Side-chain chemistry of a nanobody against a PAC domain-containing protein

This site on a PAC domain-containing protein mixes greasy side chains with charged ones: a helical stretch carries both hydrophobic residues and aspartates, while the neighboring strand and loops present lysines and arginines. A binder has to cover the nonpolar surface without cutting those charges off from water or a polar partner.

Target sequence: MDILDKYIKFLDFLVEFLGKDTEVVLQDFRNGFDHSVVYIKNNLSGRKKGAPATDFVMDVFKSKIYLHKDYIVNYRTKSLNGMQLYSSSFFIKENNKLIGMICLNTDKSKILKLKNLFEASLKIIDEETTIEYIDDDEELVKETFFSNSENLIDAVILEETQGKDISKYPLTKDEKVAIVRSLYQKEFFNLKNSIEKLANVFSMSEVSIYKYIQQVKSEQ

Starting nanobody: EVQLVESGGGLVQAGGSLRLSCAASGFIFSYSQMGWYRQAPGKQRVVVASIIGDDYTYYSNSVKGRFTISRDNAKNTVYLQMNSLKPEDTAVYYCAKLGHLITDNGVILYEYWGQGTQVTVSS

Co-folded model of the target and the binder:
């Protein structure tokens, strides 16, 4: 059994575990660099089995980093199709010779959008709760709809539209109703100026927002 | 020092052809991933075509079948042959190369860009 073939079952496991947002690649350098990709699943980079090694591989060989590290994780790269990815590489060595490499390339665009939205929401919560004198380990769970509610609105929009960019693609009526329903269930409309703020986000009158609220109330 | 110099842009009628060139220096050209990007006024810079090695290529859907990327390793030059040009191909075209600085503390991605060459397609 070839030394690189032993990794195939492990890579199949990683593919299933890491999910579709992570491309998994095995490269074999023993026969040169022109067709080094011998395994690829969840293709994000626009590559196929039989693809050549990239500039990164050449840089790894020149740097000789593999002589004192077994892997490098969480670095940025850009794929052949222009996608920005977060990458990790594991060096497969035989007698200190780099014979292969496992590459993991992750598309984090959706999760980074969600993280940024949550961080903005947490900033609103922190500003509204004013925990300046609390000095214990207990995190106080308060009703959190008191703050800069535009960030909470953005969080609900992302959730209900599965990441729609509303600056380019206007919300449909059904999406607006779903967003209002979620906000209503979170008691968002008990917050000061909440109707005005949502009206601005939807580019609608406050009367129109109130009509959506009444529709959602009648569904309860 | 990495340098990329584009040439071959200009004004052309719709349906015409242009050939862009990118003269490269300051790195080992033969294995480098090279690309052409374009930026229309008020728009983001987007990939048009990329090449790894001698002939492993990628094309955006908008140019597939009309544009051909190629390289001449003896001249350290990458080309973009643009056929059947449309007014929507009007943009500044940039040659690009990725680089990686590998350190014990991580990998730094940096991008090298040429100055760009204007392509204008009239109807």
């Amino acid at each position: 059994m070839d030394i690189l073939d032993k990794y195939i079952k492990f890579l199949d496991f990683l593919v299933e575990f890491l999910g579709k947002d992570t491309e998994v690649v095995l490269q074999d350098f023993r026969n040169g660099f022109d067709h080094s990709v011998v395994y690829i699943k969840n293709n994000l980079s626009g590559r196929k089995k039989g693809a050549p090694a990239t500039d990164f591989v050449m840089d790894v060989f020149k740097s000789k980093i593999y002589l004192h590290k077994d892997y490098i994780v969480n670095y940025r790269t850009k794929s052949l199709n222009g996608m920005q990815l977060y990458s990790s590489s594991f060096f497969i060595k035989e007698n200190n010779k780099l014979i292969g490499m496992i590459c993991l390339n992750t598309d984090k665009s959706k999760i980074l959008k969600l993280k940024n939205l949550f961080e903005a929401s947490l900033k609103i919560i922190d500003e509204e709760t004013t925990i300046e004198y609390i000095d214990d380990d207990e995190e106080l769970v308060k009703e959190t709809f008191f703050s800069n509610s535009e960030n909470l609105i953005d969080a609900v929009i992302l959730e209900e539209t599965q990441g729609k960019d509303i600056s380019k693609y206007p919300l449909t009526k059904d999406e607006k109703v779903a967003i209002v329903r979620s906000l209503y269930q979170k008691e968002f409309f008990n917050l000061k100026n909440s109707i005005e703020k949502l009206a601005n986000v939807f580019s609608m009158s406050e009367v129109s927002i109130y009509k959506y609220i009444q529709q959602v109330k009648s569904e309860q | 020092e990495v340098q990329l110099v584009e040439s071959g842009g200009g004004l052309v009628q719709a349906g015409g052809s242009l050939r862009l060139s990118c003269a490269a220096s300051g790195f080992i050209f033969s294995y480098s991933q090279m690309g052409w990007y374009r930026q229309a006024p008020g728009k983001q810079r987007v990939v048009v075509a990329s090449i790894i090695g001698d002939d492993y290529t990628y094309y955006s859907n908008s140019v597939k079948g009309r544009f051909t990327i190629s390289r001449d390793n003896a001249k350290n030059t990458v080309y973009l042959q643009m056929n059947s040009l449309k007014p929507e191909d009007t943009a500044v075209y940039y040659c690009a190369k990725l680089g990686h600085l590998i350190t014990d503390n991580g990998v730094i991605l940096y991008e090298y860009w040429g100055q760009g060459t204007q392509v204008t397609v009239s109807s």

All structures and all effects of edits here are computed, not measured. Numbering runs sequentially along each chain, with no antibody scheme. Each design is built on and compared with the reference, the best design so far, which at first is the starting nanobody.

The predicted consequence of H100→K with I102→H, both in CDR3, is greatly weakened binding. In the reference, binder H100 rests on target F56, and binder I102 sits among target F56, D59, V60, S63 and I65. The variant cannot be placed reliably, so its contacts are unknown. Added charge and polarity plausibly suit this largely nonpolar patch poorly, though the edits cannot be judged separately. Neither is kept.

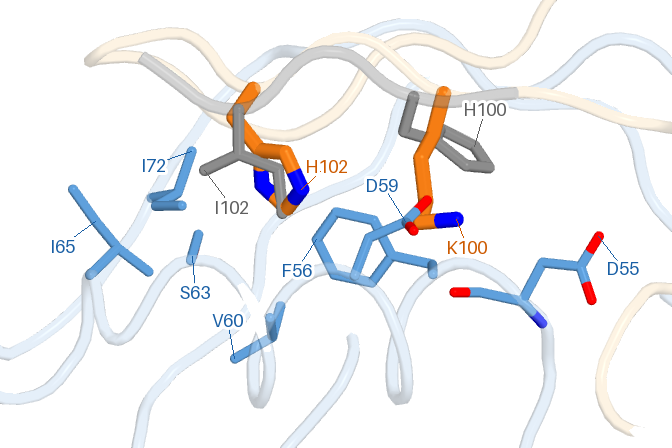
H100→K and I102→H on the reference pose, with old side chains gray, new ones orange, and target residues including F56, V60 and I65 blue. Here and below, any dashes link polar atoms that lie close in one sampled model; only those that persist from model to model count as bonds in the text.

Under D104→L in CDR3, predicted affinity for the target goes up. The aspartate hydrogen-bonds to target H68; leucine instead lies against target I65 and H68, and the backbone hydrogen bond to target K69 survives. Covering nonpolar surface seems worth more here than the polar bond, even though binder V107 loses touch with target I72. This design becomes the reference.

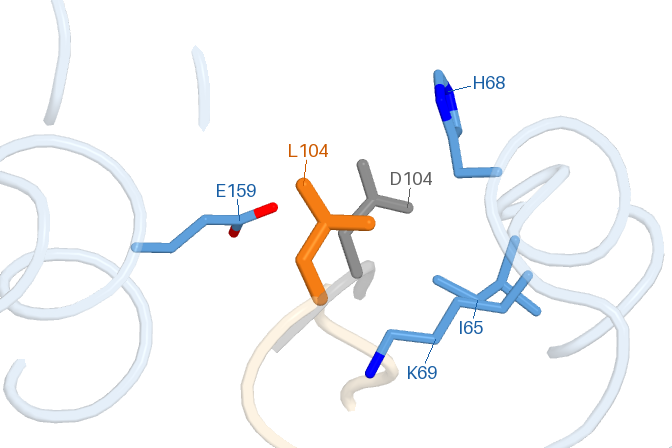
D104→L near target I65, H68 and K69, with the old binder laid onto the new pose.

I102→Q is evaluated for its effect on binding, and the computed call is unfavorable. Glutamine reaches the same target residues as isoleucine and even hydrogen-bonds to target S63, while binder L104 slips off target I65. The likely cost is burying an amide against target F56 and V60, which the new bond does not repay. Isoleucine stays.

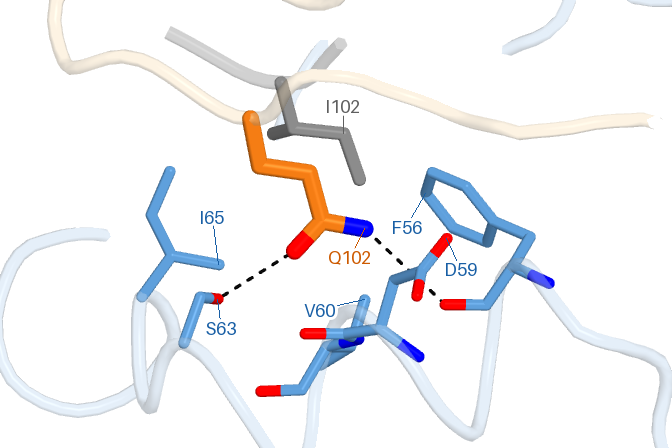
I102→Q among target F56, D59, V60, S63 and I65.

The predicted consequence of binder D55→E in CDR2 with H100→Y in CDR3 is strengthened binding. Tyrosine keeps histidine's packing against target F56 and D59 and its backbone hydrogen bond to D59, gives up the other hydrogen bond to D59, and extends to target D55 and T77. Binder position 55 has no stable contact before or after. The larger ring is therefore the likelier cause, but the pairing leaves that unproven. Both edits enter the reference.

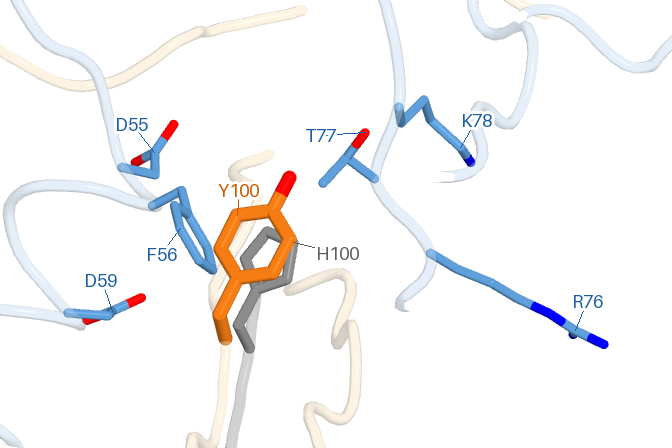
H100→Y beside target D55, F56, D59 and T77.

Under Y56→L in CDR2, modelled affinity goes down sharply. Tyrosine spreads across target loop residues G46, R47, K48, A51 and P52; leucine holds only G46 and R47 of these and adds target L80. Binder Y31 and Q33 also lose hydrogen bonds to the target backbone. The flat ring apparently both covers the loop and steadies CDR1, and it is retained.

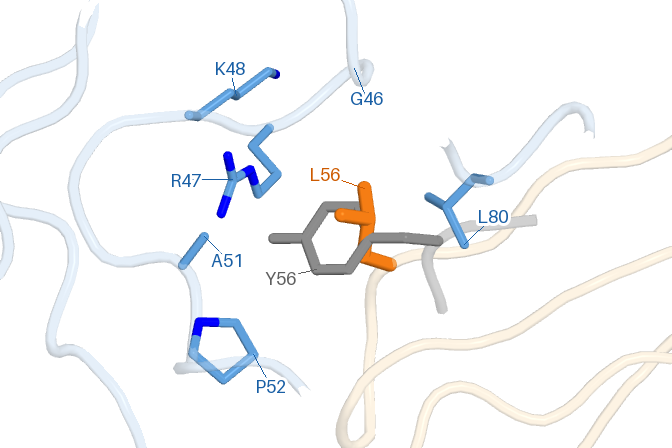
Y56→L with target G46, R47, K48, A51, P52 and L80.

For G99→K in CDR3, the computed call on binding is neutral. Glycine only grazes target D59, whereas lysine forms a salt bridge with it. The attraction may be offset by the cost of ordering a flexible side chain and stripping water from both charges. The reference is unchanged.

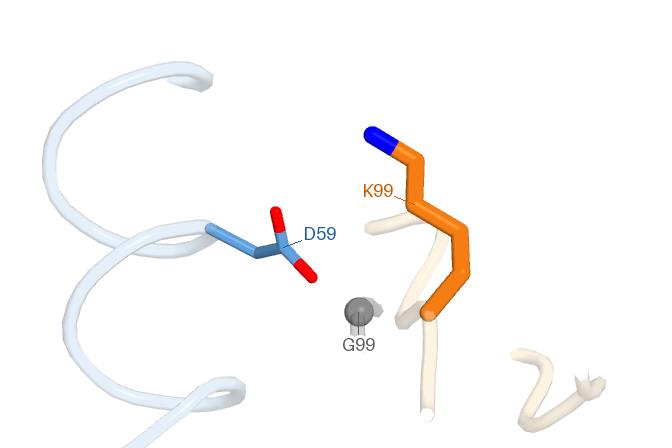
G99→K next to target D59.

The expected consequence of N105→D in CDR3 is preserved binding. Asparagine merely brushes target N151, and aspartate finds no lasting partner. Although the binder shifts, this position seems too peripheral for the added charge to matter. The edit is not carried forward.

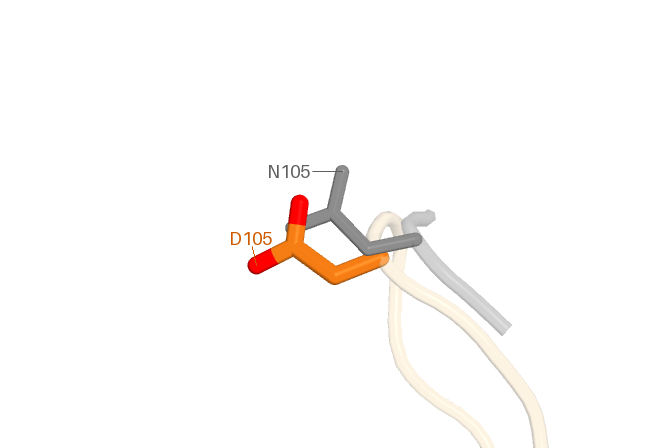
N105→D with the old binder laid onto the new pose and no target residue close enough to draw.

Under L98→T with E111→L, both in CDR3, predicted affinity goes down. Both positions still touch target K78, and threonine adds a hydrogen bond to target D55, but the salt bridge from binder E111 to target K78 disappears. Taking away that lysine's counter-charge is a plausible cost, though threonine may contribute too. Both edits are dropped.

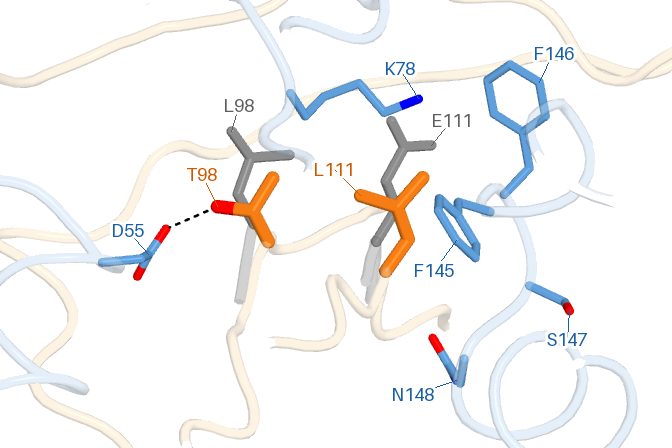
L98→T and E111→L with target D55, K78 and F145 through N148.

Y31→F in CDR1 is evaluated, and the predicted effect on binding is neutral. Phenylalanine keeps the contacts with target F33, D34 and M58 and the backbone-to-backbone hydrogen bond with target D55. The pose moves and the hydroxyl's bond to target D34 goes, so that bond appears dispensable. The reference keeps tyrosine.

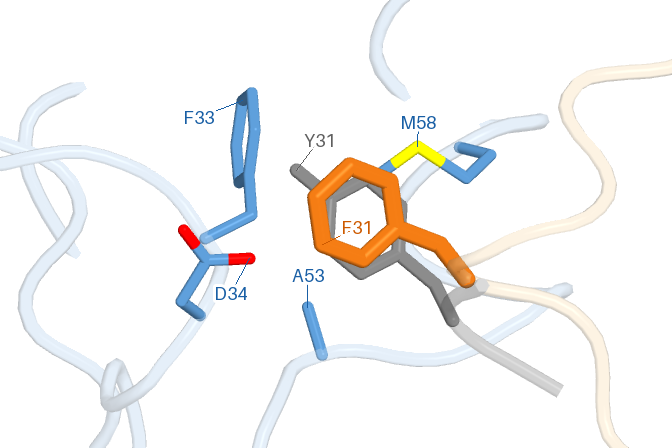
Y31→F beside target F33, D34, A53 and M58.

The modelled consequence of Y100→R is much weaker binding. Arginine makes a salt bridge with target D55, hydrogen-bonds to target T77 and still touches target F56, but loses tyrosine's hold on target D59. The binder shifts, and its Y31, S32 and L104 also shed contacts. A new charge pair seems a poor substitute for the ring's broad fit, and tyrosine stays.

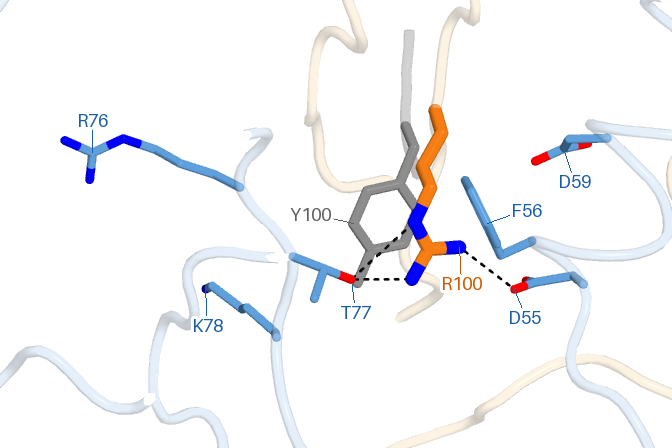
Y100→R among target D55, F56, D59 and T77.

Under I28→F with Y31→K, both in CDR1, computed affinity falls. Binder position 28 loses its faint contact with target M58. Lysine still touches target F33 and M58 and forms a salt bridge with target D34, but the pose changes and the backbone bond to target D55 is lost. Since phenylalanine is tolerated at binder position 31, the missing ring may be responsible, although I28→F cannot be excluded. Neither edit is kept.

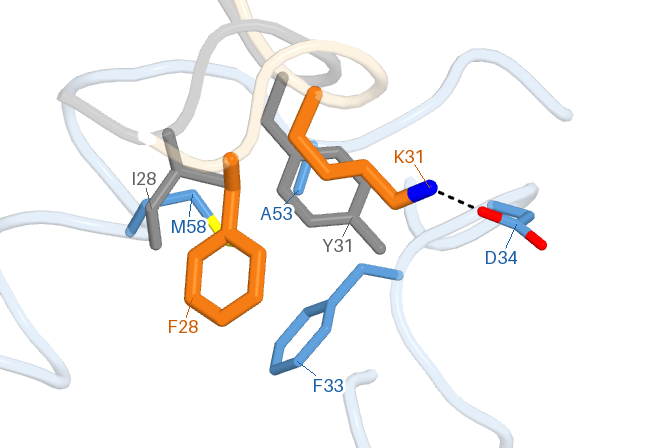
I28→F and Y31→K with target F33, D34, A53 and M58.

For K97→N in CDR3, the computed call on binding is strongly unfavorable. Lysine forms a salt bridge with target D55 in the reference; with asparagine, no dependable arrangement of the complex emerges. A short, neutral side chain cannot supply that ion pair, which likely anchors the interface. Lysine is retained.

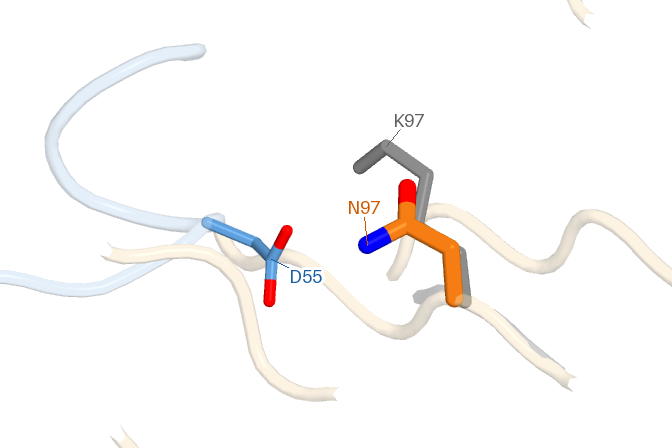
K97→N laid onto the reference pose, beside target D55.

The predicted consequence of S30→R in CDR1 with L98→P in CDR3 is stronger binding. Serine has no persistent contact, whereas arginine reaches target D34 to form a salt bridge. Proline rests against target D55, where leucine lay against target K78. As the pose adjusts, binder Y100 gains a hydrogen bond to the backbone of target K78 and binder L109 reaches target Q84. The new ion pair, a stiffer CDR3, or both could explain the gain. This design becomes the reference.

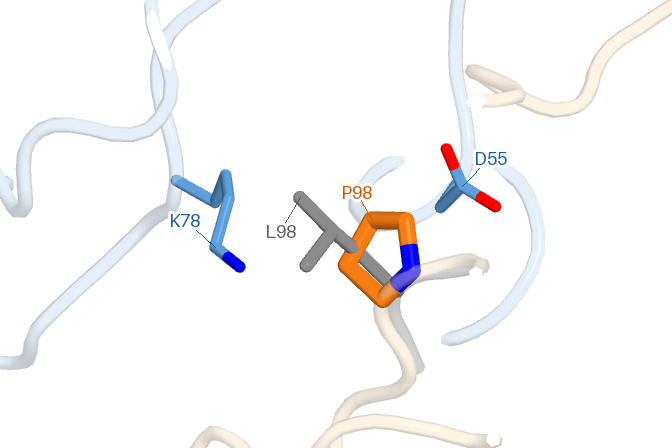
L98→P with target D55 and K78.

Under P98→T, predicted affinity goes down. Threonine only skims target D55 and K78, proline's packing against target D55 is lost, and the binder shifts. With binder R30 unchanged, this isolates a preference for proline over threonine, perhaps for its rigidity or its nonpolar ring, but does not compare proline with leucine. Proline stays.

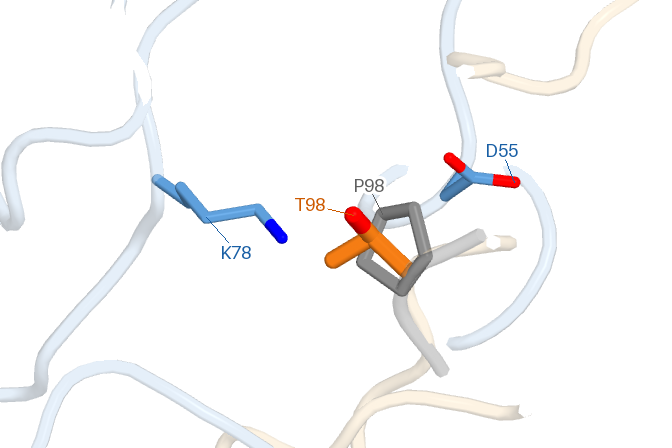
P98→T near target D55 and K78, with the old binder laid onto the new pose.

The best design overall carries the binder edits S30→R, D55→E, L98→P, H100→Y and D104→L. It is predicted to bind far better than the start, and its interface is modelled with confidence.

Final nanobody: EVQLVESGGGLVQAGGSLRLSCAASGFIFRYSQMGWYRQAPGKQRVVVASIIGDEYTYYSNSVKGRFTISRDNAKNTVYLQMNSLKPEDTAVYYCAKPGYLITLNGVILYEYWGQGTQVTVSS

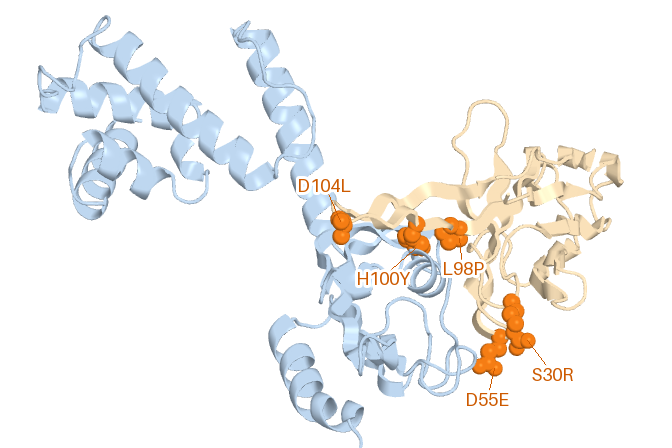
The whole final complex, with the target pale blue, the binder pale orange and side chains that differ from the start as orange spheres.

The predictions favor a binder that pairs its K97 with target D55 and covers the helical surface with uncharged CDR3 side chains: tyrosine at 100 over target F56 and D59, isoleucine at 102 by target V60 and I65, and leucine at 104 by target I65 and H68. They also favor tyrosine at binder 56 across the target loop, and accept either tyrosine or phenylalanine at binder 31. Proline is preferred to threonine at binder 98. Binder R30 and E111, opposite target D34 and K78, look useful, though the evidence comes only from paired edits.

The predictions argue against polar side chains at binder 102, against trading the rings at binder 56 and 100 for nonaromatic chains, and against removing the charge at binder 97. An extra salt bridge or hydrogen bond is not enough by itself, especially when it displaces a well-fitted ring or nonpolar side chain.